# Side-chain requirements for an antibody against a RelE/ParE family toxin

A surface that mixes charged groups with exposed nonpolar side chains poses a double problem: a binder must cover the hydrophobic parts while compensating the polar groups it removes from water. The site considered here, on a bacterial RelE/ParE family toxin of a type II toxin-antitoxin system, spreads such a mixture across helices, strands and loops.

Target sequence: MTVAWSPRAISHLADLRAYIARDRPTAAGRVANGLLSAVEALAELPNLGRPGRVSGTRELVVPGTPYVIPYRPRGDHLEIIAVFHGR

Starting antibody Fv: VH: EVQLVQSGAEVKKPGSSVKVSCKASGYDFDDYSMHWVRQAPGQGLEWIGEIIALLDSTKYNQKFKDRATLTVDKSTSTAYMELSSLRSEDTAVYYCARSRINFPPLVLDVWGQGTLVTVSS VL: DIQMTQSPSSVSASVGDRVTITCKASQSIGTDLAWYQQKPGKSPKLLIYKTNFLQSGVPSRFSDSGSGTDFTLTISSLQPEDFATYFCQQYNSSPVTFGGGTKVEIK

Here is the predicted structure of the unmutated complex.
């Protein structure tokens, strides 16, 4: 199963990287790459995330970060819906 | 232009309920959470809770958990706050305010104009 | 709940003065602090968050500093339009909590 990032999720990731980079430029790259790597695992393990709050969605809690990634099946791929702060 | 426009002032009797609306425009309603904050006359600000339309998720200040209900209508980009079992100490200006869901979380960058709710016998 | 304590509760100052307002958190909040300005009869307006993130359209005479528990908002040269009440807000943890406010009055 393939993984596709929605325009919202792409924008969220870019904004997040810029936000962290203002204070911690090296950490910004590591966090962004960690999120990308965690999402790639969904291609092989689509049920890795917990059931989402919205019916038909799941949520991937990214270890070592405060971020949560909601996703859902869309025919032949998983759609990454957003990147939000778990607080 | 980003706007949050709230419903008009209300006068209520103790024990009744009030429902305040907040119509959002000029932005993607699903990219933001909606918060409700109140300010009693001459007092500071008190957070009531948050609703995230994209995630169908609510969070309440424990003080209000049993009396407040936050809802949204995505088709009209409108958020609602209902407060039940009203008391005179609930007299306040009630604000809606938005924050981004990704970052910074819980920073309220645009506010509605406020809705005065007066509870009197 | 994280309690936010502002001081002073009010300050009188002249146009051109440097004004500082302090905010203390009851526990460490890192840099997760925002400042709001509220003019009489108006809703609050976001000024600054995360120590150095000035909101668009906010004059550069506004700055903040601090981390952990102790924070300050500084107006480097007070203008007549800065006559307002200022609130700090922590966004480190739920519930969101605000300071009690500082009223800036022009002499």
């Amino acid at each position: 199963m393939t993984v596709a990032w929605s325009p919202r999720a792409i924008s969220h990731l870019a904004d997040l990287r810029a936000y962290i980079a203002r204070d911690r430029p090296t950490a910004a790259g590591r966090v962004a790459n960690g999120l990308l790597s965690a999402v790639e695992a969904l291609a092989e393990l689509p049920n890795l995330g917990r059931p989402g709050r919205v019916s038909g969605t799941r949520e991937l809690v990214v270890p070592g970060t405060p971020y949560v990634i909601p996703y859902r099946p869309r025919g032949d791929h998983l759609e990454i819906i957003a990147v939000f702060h778990g607080r | 232009e980003v706007q949050l426009v709230q419903s008009g002032a209300e006068v209520k009797k103790p024990g009744s309920s009030v429902k305040v609306s907040c119509k959002a425009s000029g932005y993607d309603f699903d990219d933001y959470s909606m918060h409700w904050v109140r300010q009693a006359p001459g007092q500071g600000l008190e957070w009531i809770g948050e609703i995230i339309a994209l995630l169908d998720s609510t969070k309440y200040n424990q003080k209000f958990k049993d009396r407040a209900t936050l809802t949204v209508d995505k088709s009209t980009s409108t958020a609602y706050m209902e407060l039940s079992s009203l008391r005179s100490e609930d007299t306040a200006v009630y604000y809606c305010a938005r924050s981004r869901i990704n970052f910074p979380p819980l920073v309220l960058d645009v506010w509605g104009q406020g809705t005065l709710v007066t509870v009197s016998s | 709940d994280i309690q936010m304590t502002q001081s002073p509760s009010s300050v009188s100052a002249s146009v051109g003065d440097r004004v500082t307002i302090t905010c203390k958190a009851s526990q460490s909040i890192g840099t997760d602090l925002a400042w709001y300005q509220q003019k009489p009869g108006k809703s609050p307006k976001l000024l600054i968050y995360k120590t150095n993130f000035l909101q668009s359209g906010v004059p550069s005479r506004f700055s903040d500093s601090g981390s952990g528990t102790d924070f300050t908002l500084t107006i480097s040269s007070l203008q007549p339009e800065d006559f307002a009440t200022y609130f700090c807000q922590q966004y480190n943890s739920s519930p969101v909590t605000f300071g009690g406010g500082t009223k800036v009055e022009i002499k």

All structures and binding outcomes described here are computed, and none comes from an experiment. Antibody residues are labelled heavy or light and numbered sequentially along each chain; residues without a chain label belong to the target. Each trial modifies the best design so far, called the parent.

## 1. Heavy positions 52, 55 and 57

Heavy I52->Q, heavy L55->M and heavy S57->Y, all in CDR-H2, are together predicted to be beneficial. Methionine keeps the leucine's contacts with P70 and F84 and also reaches V54 and T57. Tyrosine trades the serine's hydrogen bond to R53 for one to E59 and lies against R53, E59 and F84. Glutamine grazes F84, whereas isoleucine has no stable contact. Broader coverage plausibly explains the gain, although no substitution can be credited alone. All three are carried forward.

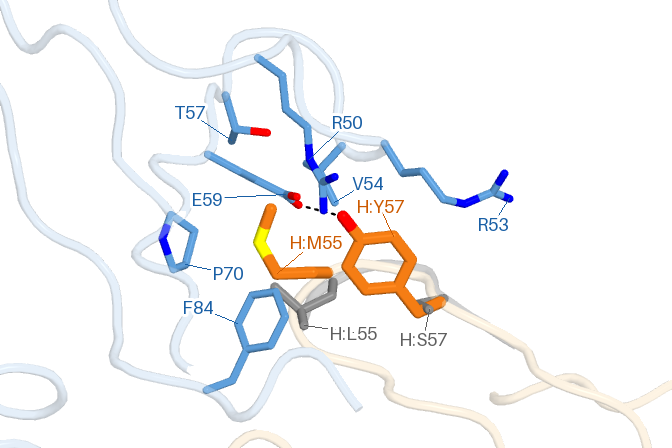
Heavy L55->M and heavy S57->Y, with old side chains gray, new ones orange, and target residues including R53, E59, P70 and F84 blue. Only one of the repeated predictions is pictured each time, with dashes for its possible hydrogen bonds; only those that persist from model to model count as bonds in the text.

## 2. Heavy positions 28 and 30

The CDR-H1 pair heavy D28->E and heavy D30->N is expected to reduce affinity. Either acid at heavy 28 forms a salt bridge with R8, and heavy 30 only brushes that arginine before and after. Removing a nearby negative charge may weaken the attraction, and the longer glutamate may cost more to immobilize. Heavy M55 also loses contact with F84.

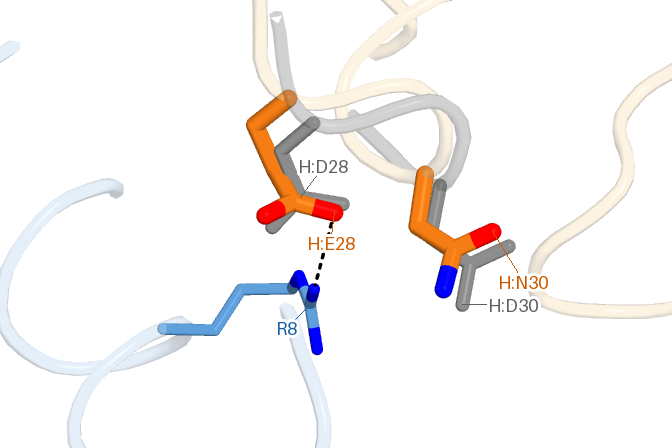
Heavy D28->E and heavy D30->N beside target R8.

## 3. Heavy position 102

Heavy N102->T, in CDR-H3, is predicted to be neutral. Asparagine rests against F84, whereas threonine rests against H12, and neighbouring heavy F103 loses L16. The loop appears to redistribute its contacts without net gain, and the parent is retained.

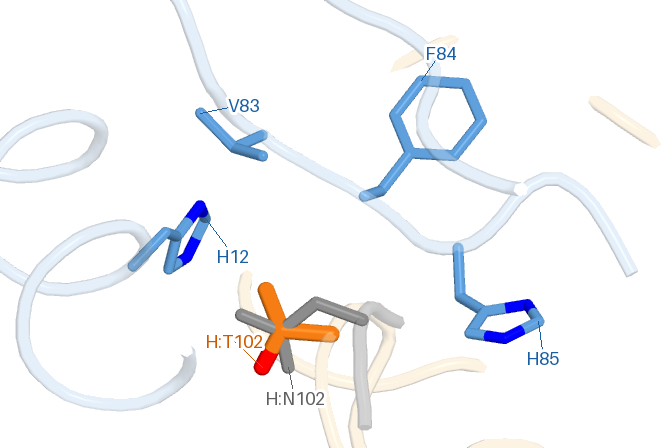
Heavy N102->T with target H12, V83, F84 and H85.

## 4. Heavy position 57

Heavy Y57->I is expected to enhance affinity. Isoleucine keeps the contact with F84 but gives up those with R53 and E59, including the hydrogen bond. Heavy K59 gains a hydrogen bond to the G86 backbone, while heavy D56 loses its backbone bond to R53. A compact hydrophobe may cover F84 with less desolvation of the adjacent charges, though the contacts alone do not establish this. The variant becomes the parent.

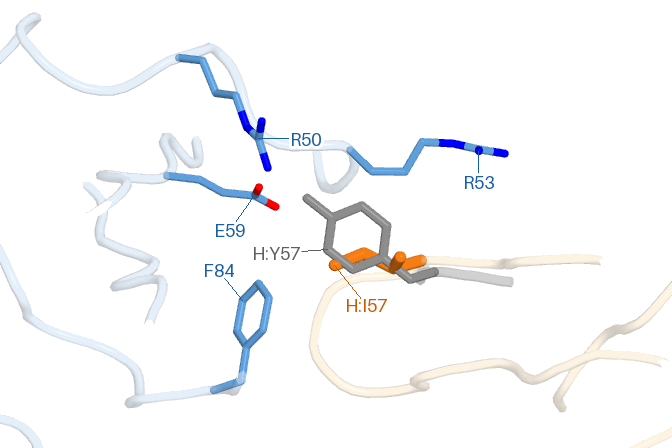
Heavy Y57->I with target R50, R53, E59 and F84.

## 5. Heavy position 52 and light position 49

Combining heavy Q52->Y with light Y49->L is predicted to be strongly deleterious. In the parent, heavy Q52 grazes F84 and the framework residue light Y49 lies against Y19. The variant cannot be placed reliably on the target, so there are no new contacts to explain the loss. Neither substitution is kept.

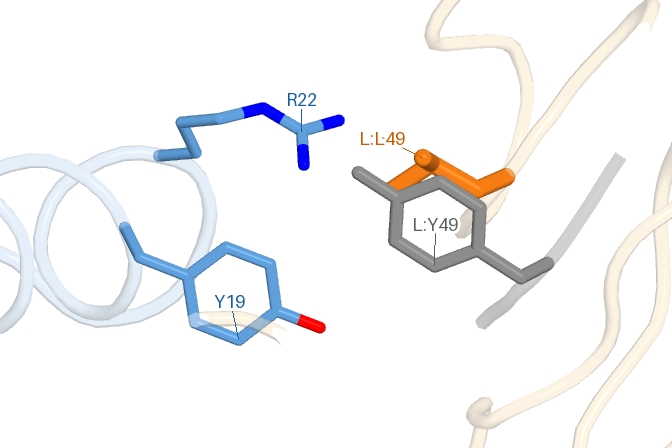
The site of light Y49->L, with target Y19 and R22.

## 6. Heavy position 57 and light position 53

Heavy I57->S with light F53->Y is expected to reduce affinity sharply. Serine gives up the isoleucine's contact with F84 and scarcely reaches R53. In CDR-L2, tyrosine retains R22 but not the phenylalanine's contacts with Y19 and D23. The parent's salt bridge from heavy D56 to R53 also disappears. Uncovering F84 is a plausible cost, but this trial cannot separate the substitutions.

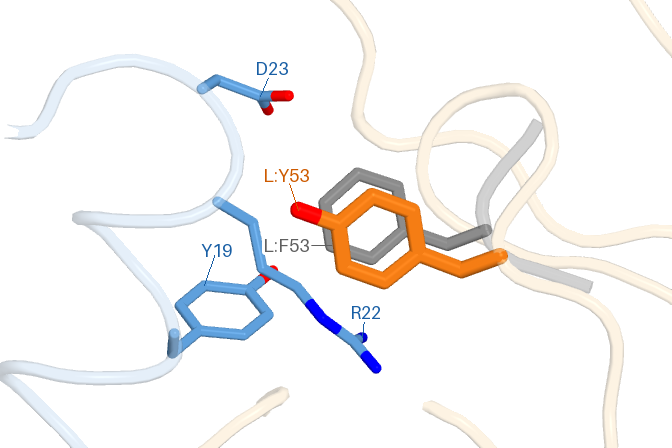
Light F53->Y with target Y19, R22 and D23.

## 7. Heavy positions 28 and 55

For heavy D28->T with heavy M55->L, the prediction is a large loss of affinity. Uncharged threonine cannot maintain the salt bridge to R8, and heavy D31 loses its hydrogen bond to H12. Leucine contacts P70, I81 and F84, whereas methionine in this parent spans T57, E59 and P70. Polar links from heavy D56 to R53 and heavy K59 to G86 are also lost, so both loops may contribute.

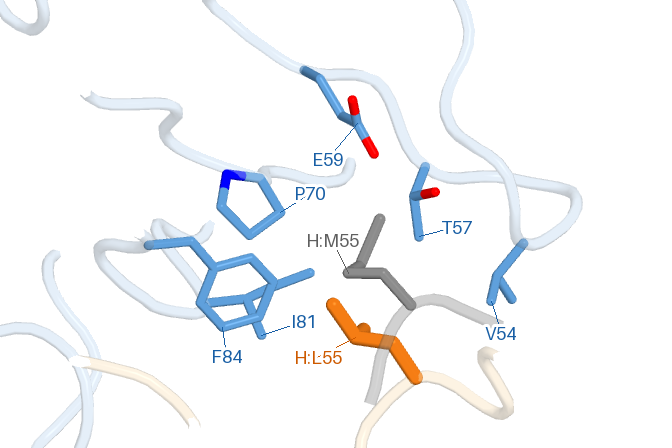
Heavy M55->L with target V54, T57, E59, P70, I81 and F84.

## 8. Heavy position 103 and light position 53

Heavy F103->Q and light F53->Y are jointly predicted to be beneficial. Glutamine gives up the phenylalanine's contact with D15, preserves those with L16 and Y19, and hydrogen-bonds to Y67. Light Y53 keeps the ring against Y19, R22 and D23 and adds a hydrogen bond to D23. Elsewhere, heavy N102 bonds to the H12 backbone, and heavy D56 exchanges its salt bridge with R53 for a backbone hydrogen bond.

Both new side chains seem to satisfy polar groups while maintaining packing. Light Y53 makes no such bond in trial 6, so its value may depend on context. The pair enters the parent.

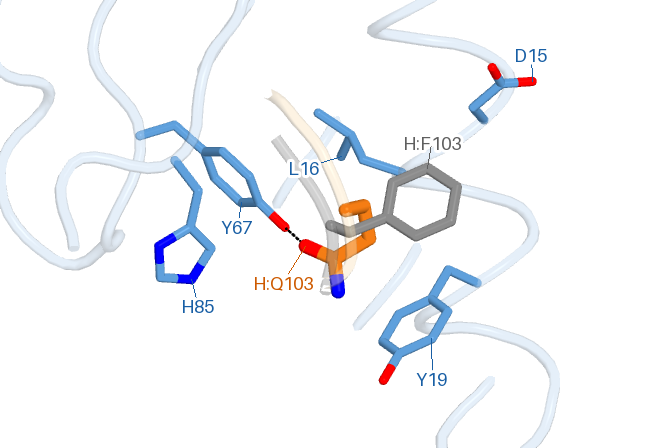
Heavy F103->Q with target D15, L16, Y19, Y67 and H85.

## 9. Heavy position 57 and light position 91

Heavy I57->Y with light Y91->F is predicted to be deleterious. The new tyrosine leaves F84 and only skims R53, while the CDR-L3 phenylalanine loses a marginal contact with R87. Heavy K59 no longer bonds to the backbone of G86 or R87, and light Y49 loses Y19. A weaker hold on the target's C-terminal segment may account for the decline.

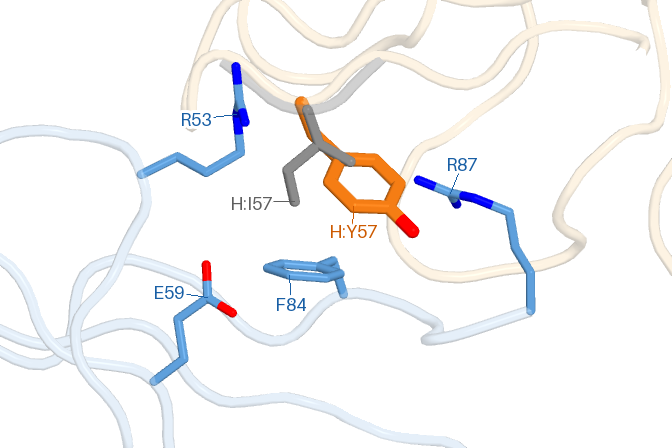
Heavy I57->Y with target R53, E59, F84 and R87.

## 10. Heavy positions 57 and 102

Pairing heavy I57->Y with heavy N102->T leaves predicted affinity about the same. Tyrosine again leaves F84, and heavy K59 again loses its bonds to G86 and R87. Threonine stays against H12 without the asparagine's hydrogen bond. These losses do not explain a neutral outcome, and they caution against blaming trial 9 on heavy Y57 alone. The parent stands.

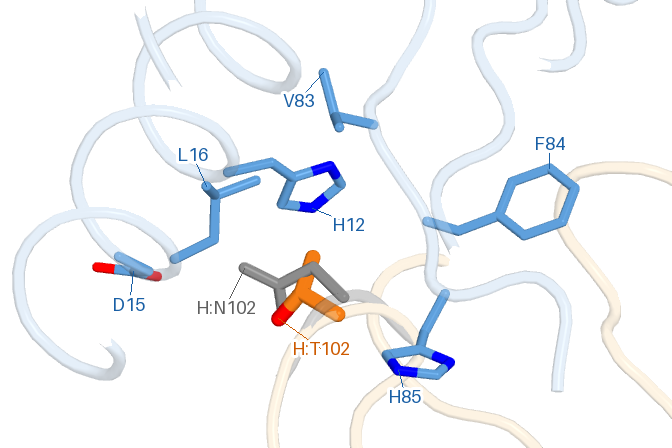
Heavy N102->T with target H12, D15, L16 and V83 to H85.

## 11. Heavy positions 29 and 102

Heavy F29->I together with heavy N102->T is expected to reduce affinity. Neither residue at heavy 29 makes a stable target contact. Threonine bonds to D15 in place of the H12 backbone, heavy Q103 loses L16 and Y67, and heavy L54 loses I81. Since threonine alone is neutral in trial 3, altered packing within the antibody around heavy 29 is a possible cause.

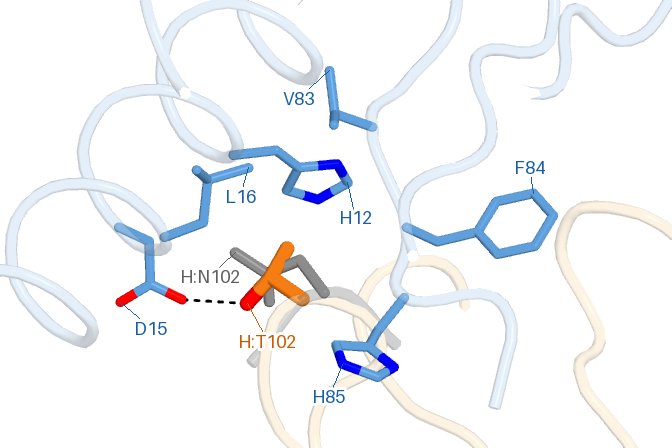
Heavy N102->T among target H12, D15, L16, V83, F84 and H85.

## 12. Light position 94

Light S94->D, in CDR-L3, is predicted to be neutral. Serine has no lasting contact, whereas aspartate meets R87 and forms a salt bridge. However, the positive heavy K59 now also lies close to R87. That repulsion and the cost of desolvating a carboxylate may cancel the attraction. The substitution is not adopted.

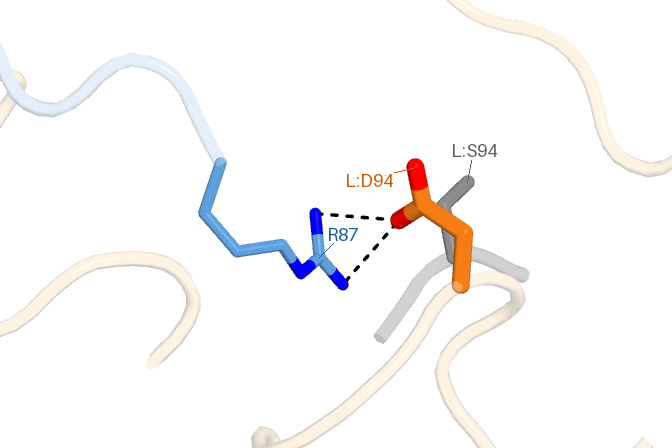
Light S94->D beside target R87.

## 13. Heavy positions 56 and 101

With heavy D56->Q and heavy I101->Y, affinity is expected to fall. Heavy 56 loses its backbone hydrogen bond to R53 and finds no other partner. Tyrosine preserves the isoleucine's packing against H12 and F84 and its main-chain bond to H85. Heavy K59 also loses its bond to G86. The cost may lie in removing an acid near R53 or in accommodating the larger ring.

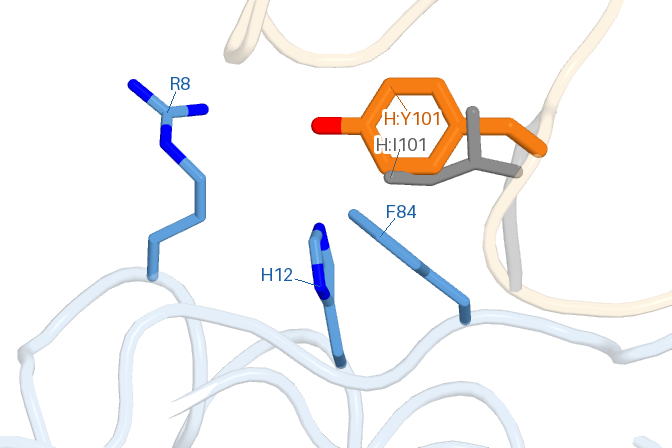
Heavy I101->Y with target R8, H12 and F84.

## 14. Heavy positions 52 and 54

Heavy Q52->M with heavy L54->Y is predicted to be strongly deleterious. Methionine engages F84 more fully than glutamine, and tyrosine retains the leucine's partners, R8 and I81, so the direct contacts do not explain the loss. Elsewhere some packing is gained, but heavy M55 loses E59, heavy D56 its bond to R53, and light Y49 its contact with Y19. The added bulk may shift the overall fit.

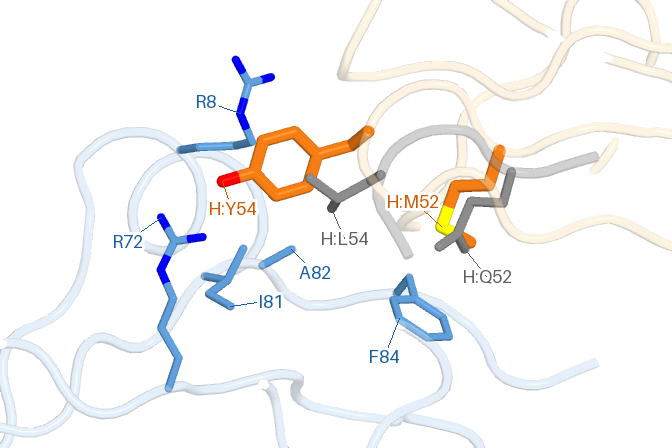
Heavy L54->Y and heavy Q52->M with target R8, R72, I81, A82 and F84.

## 15. Heavy positions 104 and 106 and light position 49

Heavy P104->S, heavy L106->I and light Y49->L are together expected to reduce affinity greatly. Proline rests against Y19, which serine only brushes, and heavy 106 loses a faint contact with R87. Light L49 still meets Y19, but light Y53 no longer does, and heavy Q103 loses L16 and Y67. Removing the rigid proline and a neighbouring aromatic ring may loosen the whole arrangement around Y19.

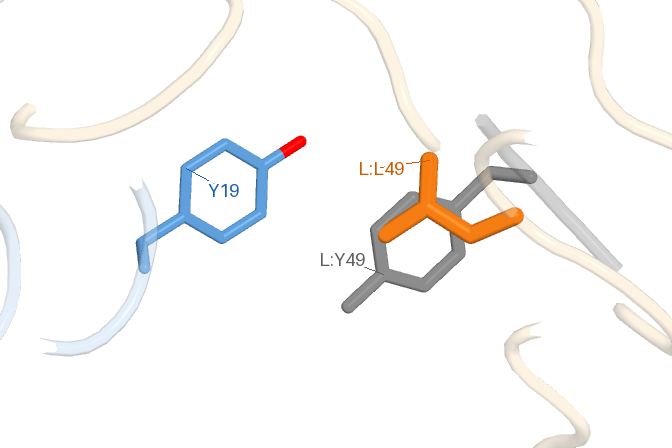
Light Y49->L beside target Y19.

## The resulting design and what the target favors

The best design is that of trial 8, with a large predicted improvement over the start. It carries heavy I52->Q, heavy L55->M, heavy S57->I, heavy F103->Q and light F53->Y.

Final sequence: VH: EVQLVQSGAEVKKPGSSVKVSCKASGYDFDDYSMHWVRQAPGQGLEWIGEIQALMDITKYNQKFKDRATLTVDKSTSTAYMELSSLRSEDTAVYYCARSRINQPPLVLDVWGQGTLVTVSS VL: DIQMTQSPSSVSASVGDRVTITCKASQSIGTDLAWYQQKPGKSPKLLIYKTNYLQSGVPSRFSDSGSGTDFTLTISSLQPEDFATYFCQQYNSSPVTFGGGTKVEIK

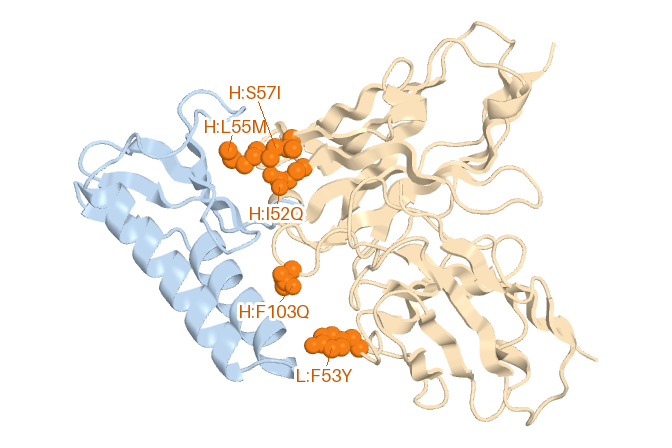
The final complex, with the target pale blue, the antibody pale orange and side chains that differ from the start as orange spheres.

Around P70, I81 and F84, the predictions favor nonaromatic hydrophobes: heavy L54, the long and flexible heavy M55, and the branched heavy I57 and heavy I101. Only the advantage of isoleucine over tyrosine at heavy 57 is shown by a single substitution, and it is not evident in every combination.

Around Y19, they favor the rings of heavy P104 and light Y49, together with side chains that both pack and hydrogen-bond, as heavy Q103 does with Y67 and light Y53 with D23. The favored design also matches charges, with heavy D28 and heavy D31 at R8, heavy R100 at D15 and light D32 at R87, although of these only heavy 28 is varied. Heavy I101 and heavy K59 hold the backbone from H85 to R87, while heavy 102 tolerates asparagine or threonine.

The predictions disfavor combinations that remove acids near R8 or R53, introduce tyrosine at heavy 52, 54 or 101, shrink heavy 57 to serine, or strip heavy P104 and light Y49 from around Y19. An added contact, even a salt bridge, need not enhance predicted affinity, and is best judged alongside what changes elsewhere in the interface.